The target was tritrans,polycis-undecaprenyl-diphosphate synthase (geranylgeranyl-diphosphate specific).

Target sequence: MLKHVAIIPDGNRRFCKKNKISFEKGYEKAINKIFNIVKWCKEYEIKILSLWGFSTENWKRSETEKKILFKLFENKIKEILLDERINKESIKIKVIGDVGKFPMRILFKEVERKTEKNNKLLLNILLNYGGRKEIISAVNRILSENRKKITEKAFQKYLWIKDEPDLIIRTGGEMRLSGFMPYQSVYAELFFIKKYFPEITKKDFKKIIKDFNNRERRFGK

Starting minibinder sequence: SEQARKNREFYLQVAEPLLFVLKLRAKRRGEKPDVARYNRITKAMYDSDGSEEREELLEELRKLLRSYGIGDEFLDIFRVAVEIMAQ

Predicted complex (target, then binder):
């Protein structure tokens, strides 16, 4: 049963170049695409959607580009906070990662509080996330607790994301995980899609799910 | 100037978003948000000369936030930002 879909939404800058539009316009389309995907996940009764919204490597982008992206995040979060539909649709939002560096961190806290009791879909937004950083953070927590021994299951509880994905989708043409969920991805089916993230349609999503189900039958998962 | 840039950054990243949260919580409670008191406290922090005065202002802010059901975790974010701005 497909429970947890995780997405590496790559290709946004190349989408802007291809369509000769500003980074602001392209990133706005990408942010709106997330909510289309939320709707599609609910239609398939998927319970968890995890999205890599900002990697540790993305800090290397220009200050201008980062300010544009952060303002768009802020505006979208304010829209969610003013809108009752997120709670009517029972969507729980968690912002995961080293988020203390983000200008809108106060709003992250509020959106998590507003949606904390929702249970139809968990939307994990990974910001300033890297899998190596996550693992090191877990190890440091274990060391601070003076534990002598740890099992795989116990270690999993120290991770920022504890739920393993069934399916990982990377858009944008690259066929690698780039540090996305390295501990959690052991049994995930991996789909590498050439289309840029803003270009993904409902039909594309449907085909990916169909192909996932076919893989599960053939390989015993 | 560098100080004007720091003050604007503090406002945009911390003071304004926290005021936004205060207004939302007041509205949900059917209460009028005390924007004047909020602005007075936060402006006084720009003008403060020392850590004792800032702590008194932060305690006043904590009381204001709590009156709208806003927990100390929001104040903690604000406190760190004030310390950075004051450097």
């Amino acid at each position: 049963m497909l429970k947890h879909v995780a997405i590496i939404p790559d290709g946004n800058r190349r989408f802007c170049k291809k369509n000769k539009i500003s980074f602001e316009k392209g990133y706005e389309k990408a942010i709106n695409k997330i909510f289309n995907i939320v709707k599609w996940c609910k239609e398939y009764e998927i319970k968890i959607l995890s999205l890599w919204g900002f990697s540790t490597e993305n800090w290397k982008r220009s200050e201008t580009e980062k300010k544009i992206l952060f303002k768009l995040f802020e505006n979208k979060i304010k829209e969610i906070l003013l809108d009752e539909r997120i709670n009517k649709e029972s969507i729980k939002i968690k912002v995961i990662g080293d988020v203390g560096k983000f200008p809108m961190r106060i709003l992250f806290k509020e959106v998590e509080r507003k949606t904390e009791k929702n249970n139809k879909l968990l939307l994990n937004i990974l910001l300033n996330y890297g899998g190596r950083k996550e693992i090191i953070s877990a190890v440091n927590r274990i060391l601070s607790e003076n534990r002598k021994k740890i099992t795989e299951k116990a270690f999993q509880k120290y991770l920022w994301i504890k739920d393993e994905p069934d399916l990982i989708i990377r858009t944008g043409g690259e066929m690698r995980l780039s540090g996305f969920m390295p501990y959690q991805s052991v049994y995930a089916e991996l789909f590498f899609i050439k289309k840029y993230f803003p270009e993904i349609t409902k039909k594309d999503f449907k085909k990916i799910i169909k192909d996932f189900n076919n893989r599960e039958r053939r390989f015993g998962k | 100037s560098e100080q004007a840039r720091k003050n604007r950054e503090f406002y945009l990243q911390v003071a304004e978003p926290l005021l936004f949260v205060l207004k939302l919580r007041a509205k949900r409670r059917g209460e009028k948000p005390d924007v004047a008191r909020y602005n007075r406290i936060t402006k006084a922090m720009y003008d403060s000369d020392g850590s004792e005065e800032r702590e008194e202002l932060l305690e006043e802010l904590r009381k204001l936030l709590r009156s709208y059901g806003i927990g100390d975790e929001f104040l903690d974010i604000f406190r760190v930002a004030v310390e950075i701005m004051a450097q």

All structures and outcomes described here were computed rather than measured, and they remain plausible but untested predictions.

## Trial 1: L18F

The substitution L18F, in binder helix 1, left predicted affinity about the same. Phenylalanine lay against target I106 as leucine had, and although nearby contacts shifted, the larger hydrophobic side chain brought no evident advantage. The starting design remained the running best.

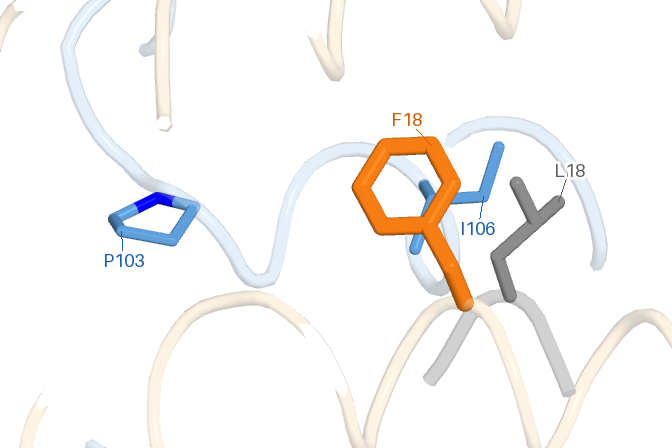
L18F is shown near target P103 and I106, with the old side chain in gray, the new one in orange and target residues in blue. In every panel, a dashed line is a polar contact in that particular model; the text goes by what most predictions agree on, which may be fewer bonds.

## Trial 2: L18K

L18K scored level with the running best and was not kept. Lysine also touched target I106, presumably through the hydrocarbon portion of its side chain. Binder position 18 thus appeared to tolerate quite different chemistries.

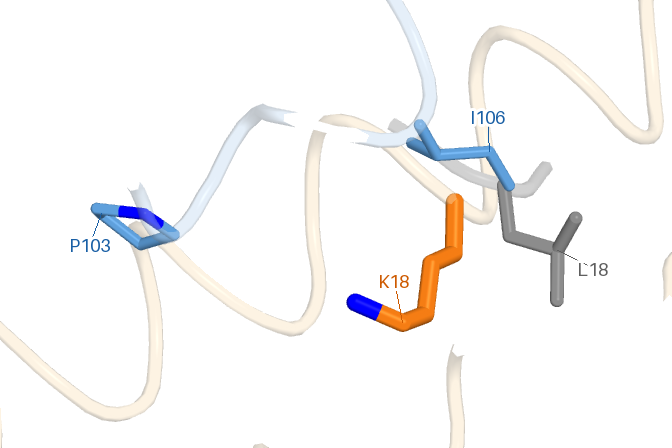
L18K is shown with target P103 and I106.

## Trial 3: R28P

With R28P in helix 1, the modelled interface was no better or worse. The arginine had sat near the similarly charged target R113, whereas proline made no lasting contact with the target. Any relief of repulsion may have been small, or offset by proline's poor fit in a helix. R28 was retained.

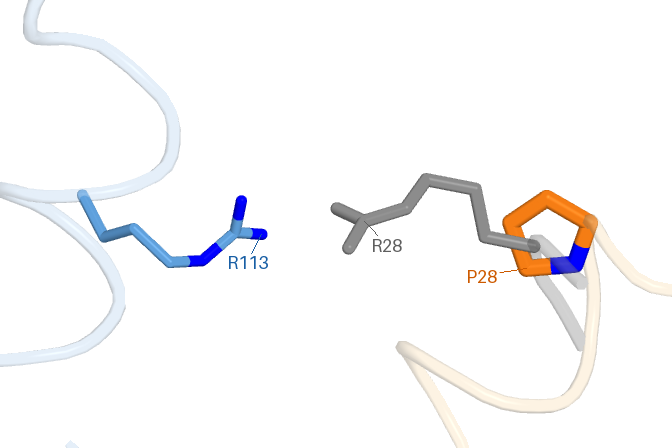
R28P is shown beside target R113.

## Trial 4: L24Y

L24Y, in helix 1, lowered predicted affinity and was discarded. Leucine had nestled against target L81 and L82. Tyrosine still touched L81, hydrogen-bonded to its backbone and reached target E110, but it lost L82. The new hydrogen bond apparently did not compensate for a poorer fit to the leucine pair.

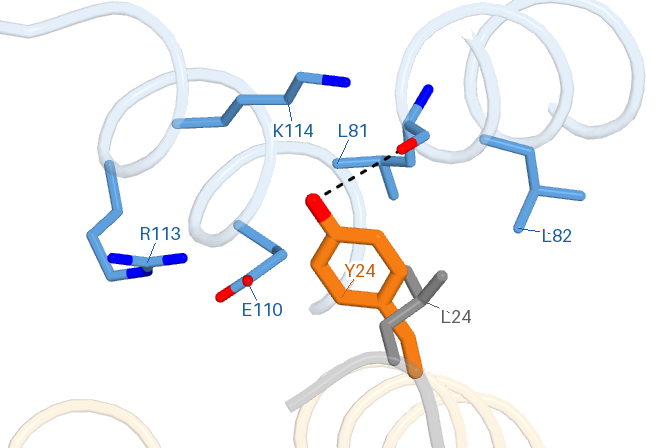
L24Y is shown among target L81, L82, E110, R113 and K114.

## Trial 5: E73Q

E73Q, in helix 4, raised predicted affinity. Both glutamate and glutamine rested against target K109, and elsewhere binder V14 gained contact with target P103. Removing a negative charge beside a lysine might seem costly, but the glutamate had formed no salt bridge there, and a neutral amide may have been easier to shield from water. This variant became the running best.

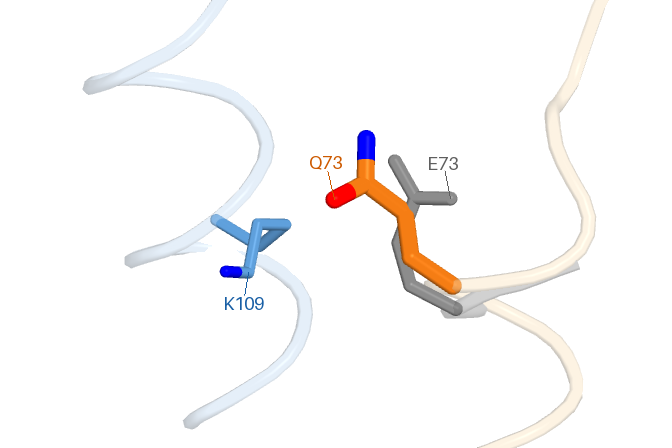
E73Q is shown beside target K109.

## Trial 6: F20E

The variant carrying F20E in helix 1 was expected to be a far weaker binder and was rejected. Phenylalanine had covered target K78, L81, L82 and L107. With glutamate, the binder could not be placed reliably on the target. The likely cause was the exchange of a large nonpolar ring for a charge facing a leucine-rich patch.

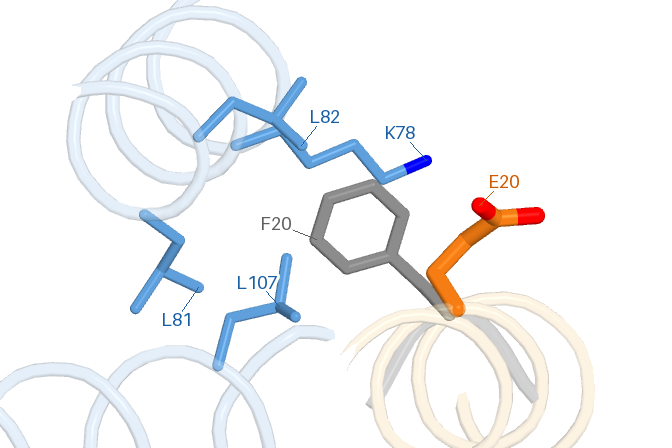
F20E is overlaid on the earlier design's pose, with target K78, L81, L82 and L107.

## Trial 7: P17S

The modelled interface improved with P17S, in helix 1. Proline had touched target M104, I106 and L107, and serine kept I106 and L107. Binder F10 gained contact with target F102, while binder E16 lost both its salt bridge to target K78 and its unfavorable proximity to target E74. Replacing proline, which lacks a backbone amide hydrogen, may have let the helix settle differently. P17S joined E73Q in the running best.

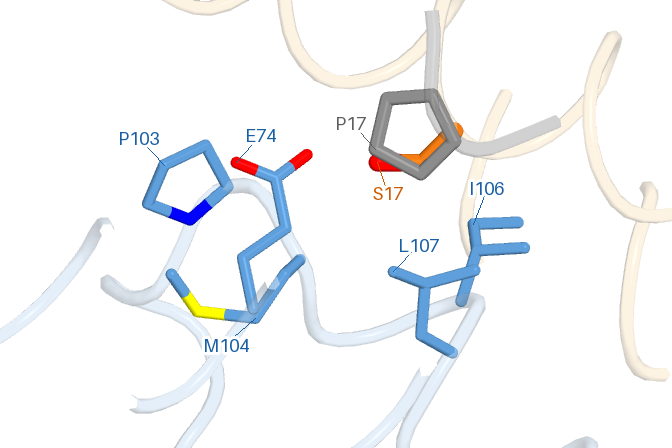
P17S is shown with target E74, P103, M104, I106 and L107.

## Trial 8: R25H

R25H, in helix 1, made little difference to predicted affinity and was not adopted. Arginine had formed a salt bridge with target E110 while lying against the positive target R113. Histidine hydrogen-bonded to E110 and still touched R113, so reduced attraction and reduced repulsion may have cancelled.

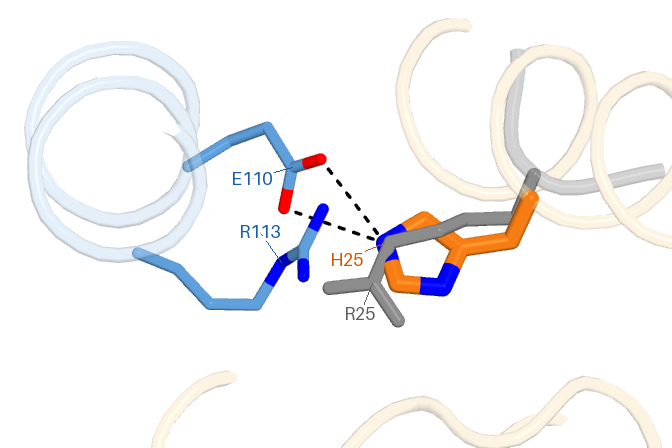
R25H is shown with target E110 and R113.

## Trial 9: I77L

I77L, in helix 4, scored about the same as the running best, which stayed unchanged. Either isomer contacted target R105, I106 and K109, suggesting that the branching of this nonpolar side chain mattered little.

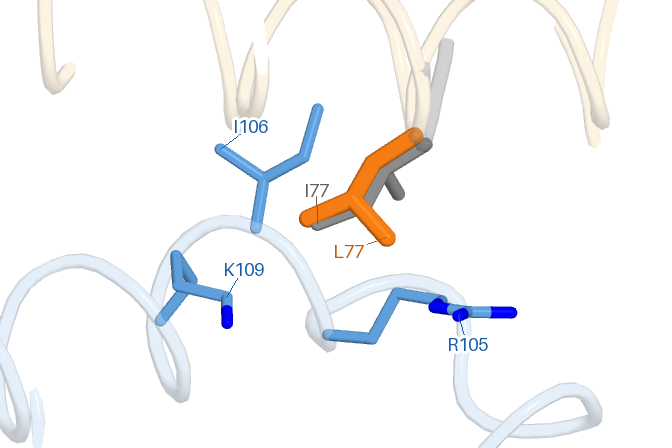
I77L is shown against target R105, I106 and K109.

## Trial 10: V14A/V80A

The double substitution V14A/V80A scored above the running best and replaced it. In helix 1, V14 had pressed against target P103 and I106, which the smaller alanine only grazed. Position 80, in helix 4, had no persistent target contact before or after. Binder F78 newly reached target I106, so the smaller side chains may have allowed the helices to repack, but neither substitution could be credited alone.

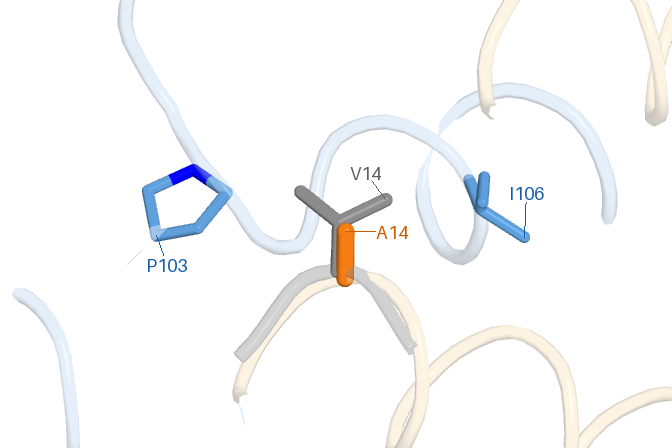
V14A is shown near target P103 and I106.

## Trial 11: F20D/R25H

Predicted affinity was far lower with F20D/R25H, both in helix 1, and the pair was dropped. Aspartate formed a salt bridge with target K78, but it approached the negative target E74 and gave up the ring's contacts with L81, L82 and L107. Histidine again traded the salt bridge to target E110 for a hydrogen bond. Because R25H alone had been neutral earlier, F20D was the probable cause, in keeping with F20E.

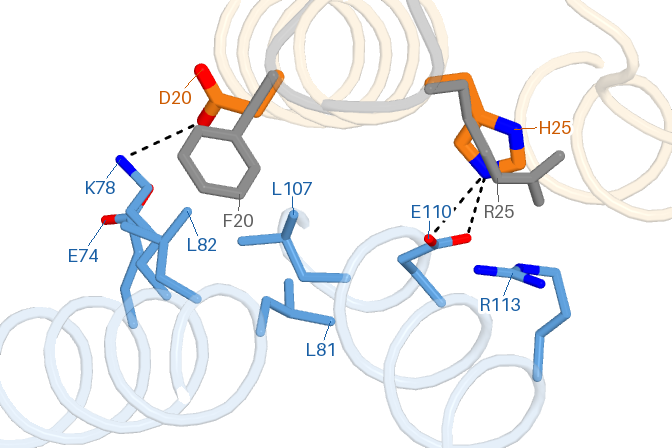
F20D/R25H is shown with target E74, K78, L81, L82, L107, E110 and R113.

## Trial 12: A86V

A86V, in helix 4, left the modelled interface essentially as it was and was not carried forward. Neither residue engaged the target consistently, so the added bulk probably had nothing to act on.

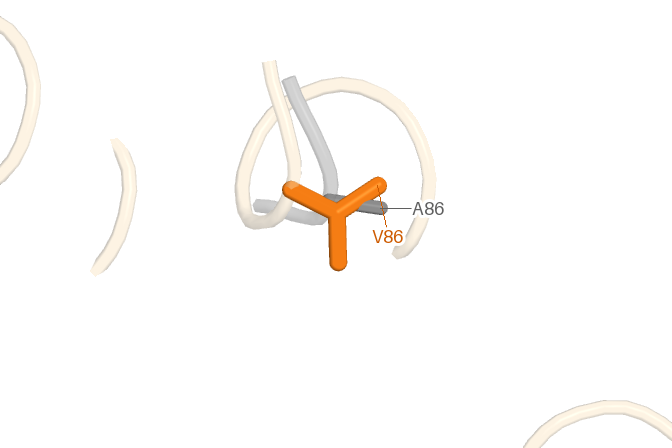
A86V is shown with no target residue near enough to draw.

## Trial 13: F10E

With F10E in helix 1, the modelled interface deteriorated. Phenylalanine had lain along the target loop at K101, F102 and P103. Glutamate made no stable contact, despite the nearby lysine, and binder F74 lost its hold on target I106. The loop seemed to prefer a broad nonpolar surface to a complementary charge, and F10 was kept.

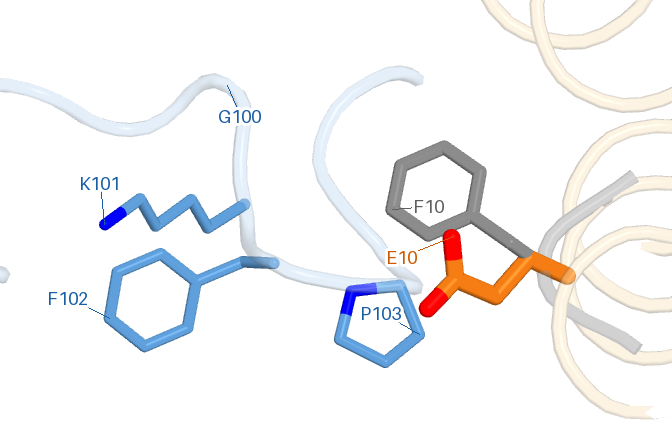
F10E is shown beside target G100, K101, F102 and P103.

## Trial 14: Q13W/I77Y

Q13W/I77Y was expected to bind about as well as the running best and was set aside. In helix 1, glutamine had touched only target P103, whereas tryptophan also reached F70, K71, E74 and M104 and hydrogen-bonded to E74. In helix 4, tyrosine preserved the contacts with target R105, I106 and K109, while binder Q73 lost K109. The contacts did not explain why the wider footprint brought no gain.

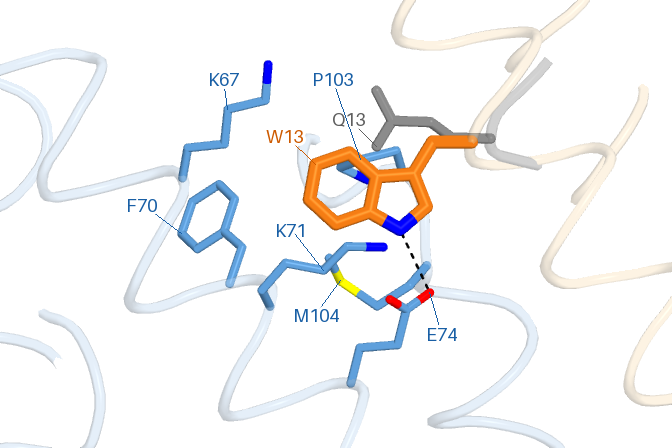
Q13W is shown among target K67, F70, K71, E74, P103 and M104.

## Trial 15: F10Y/L18I

F10Y/L18I, in helix 1, scored below the running best and was not kept. Tyrosine retained contact with target K101, F102 and P103 and added hydrogen bonds to the K101 backbone and to target R105. Isoleucine still touched target I106. Elsewhere, losses included the contacts of binder Q73 with target K109 and of binder F74 with target E110. Burying a hydroxyl or placing a β-branched residue in the helix may have been costly, but the two effects were not separated.

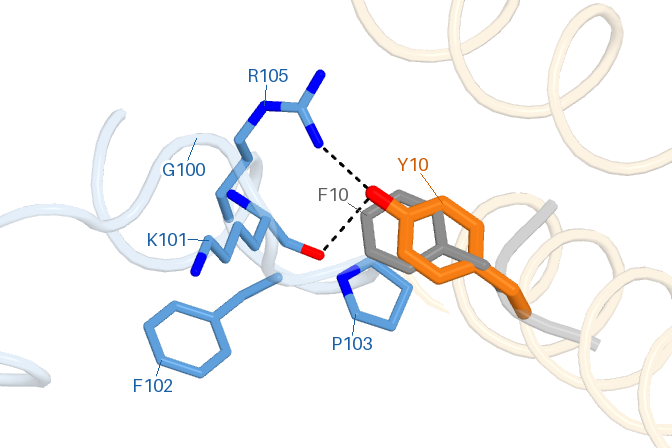
F10Y is shown with target G100, K101, F102, P103 and R105.

## The final design and the target's preferences

The best design overall carried V14A/P17S/E73Q/V80A. Its interface was modelled with confidence, and it was expected to be a far stronger binder than the starting design.

Final sequence: SEQARKNREFYLQAAESLLFVLKLRAKRRGEKPDVARYNRITKAMYDSDGSEEREELLEELRKLLRSYGIGDQFLDIFRAAVEIMAQ

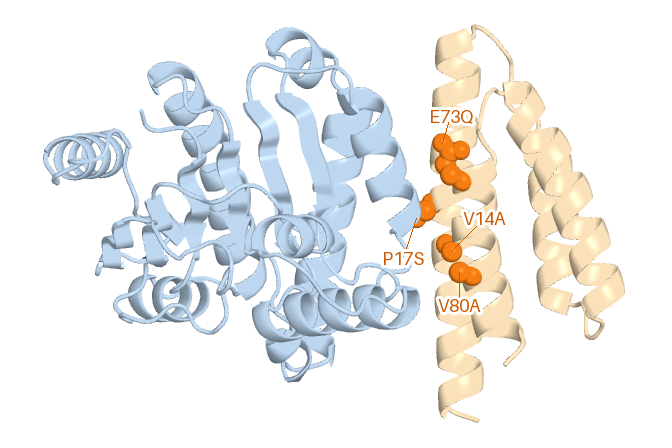
The final complex is shown with the target in pale blue, the binder in pale orange and the side chains that differ from the start as orange spheres.

The predictions favored two nonpolar aromatic anchors on binder helix 1: F20 against target L81, L82 and L107, and F10 along the target loop from K101 to P103. Binder L24 suited target L81 better than tyrosine did. Binder L18, F74, I77 and F78 gathered around target I106, with some latitude at positions 18 and 77, while either arginine or histidine at position 25 could partner target E110.

Around these contacts, the predictions preferred serine to proline at binder position 17, neutral glutamine to glutamate at 73, and alanines to valines at 14 and 80 taken together. They gave no assurance that extra hydrogen bonds or a wider footprint would help, and they argued most clearly against acidic residues at the anchors, above all at position 20.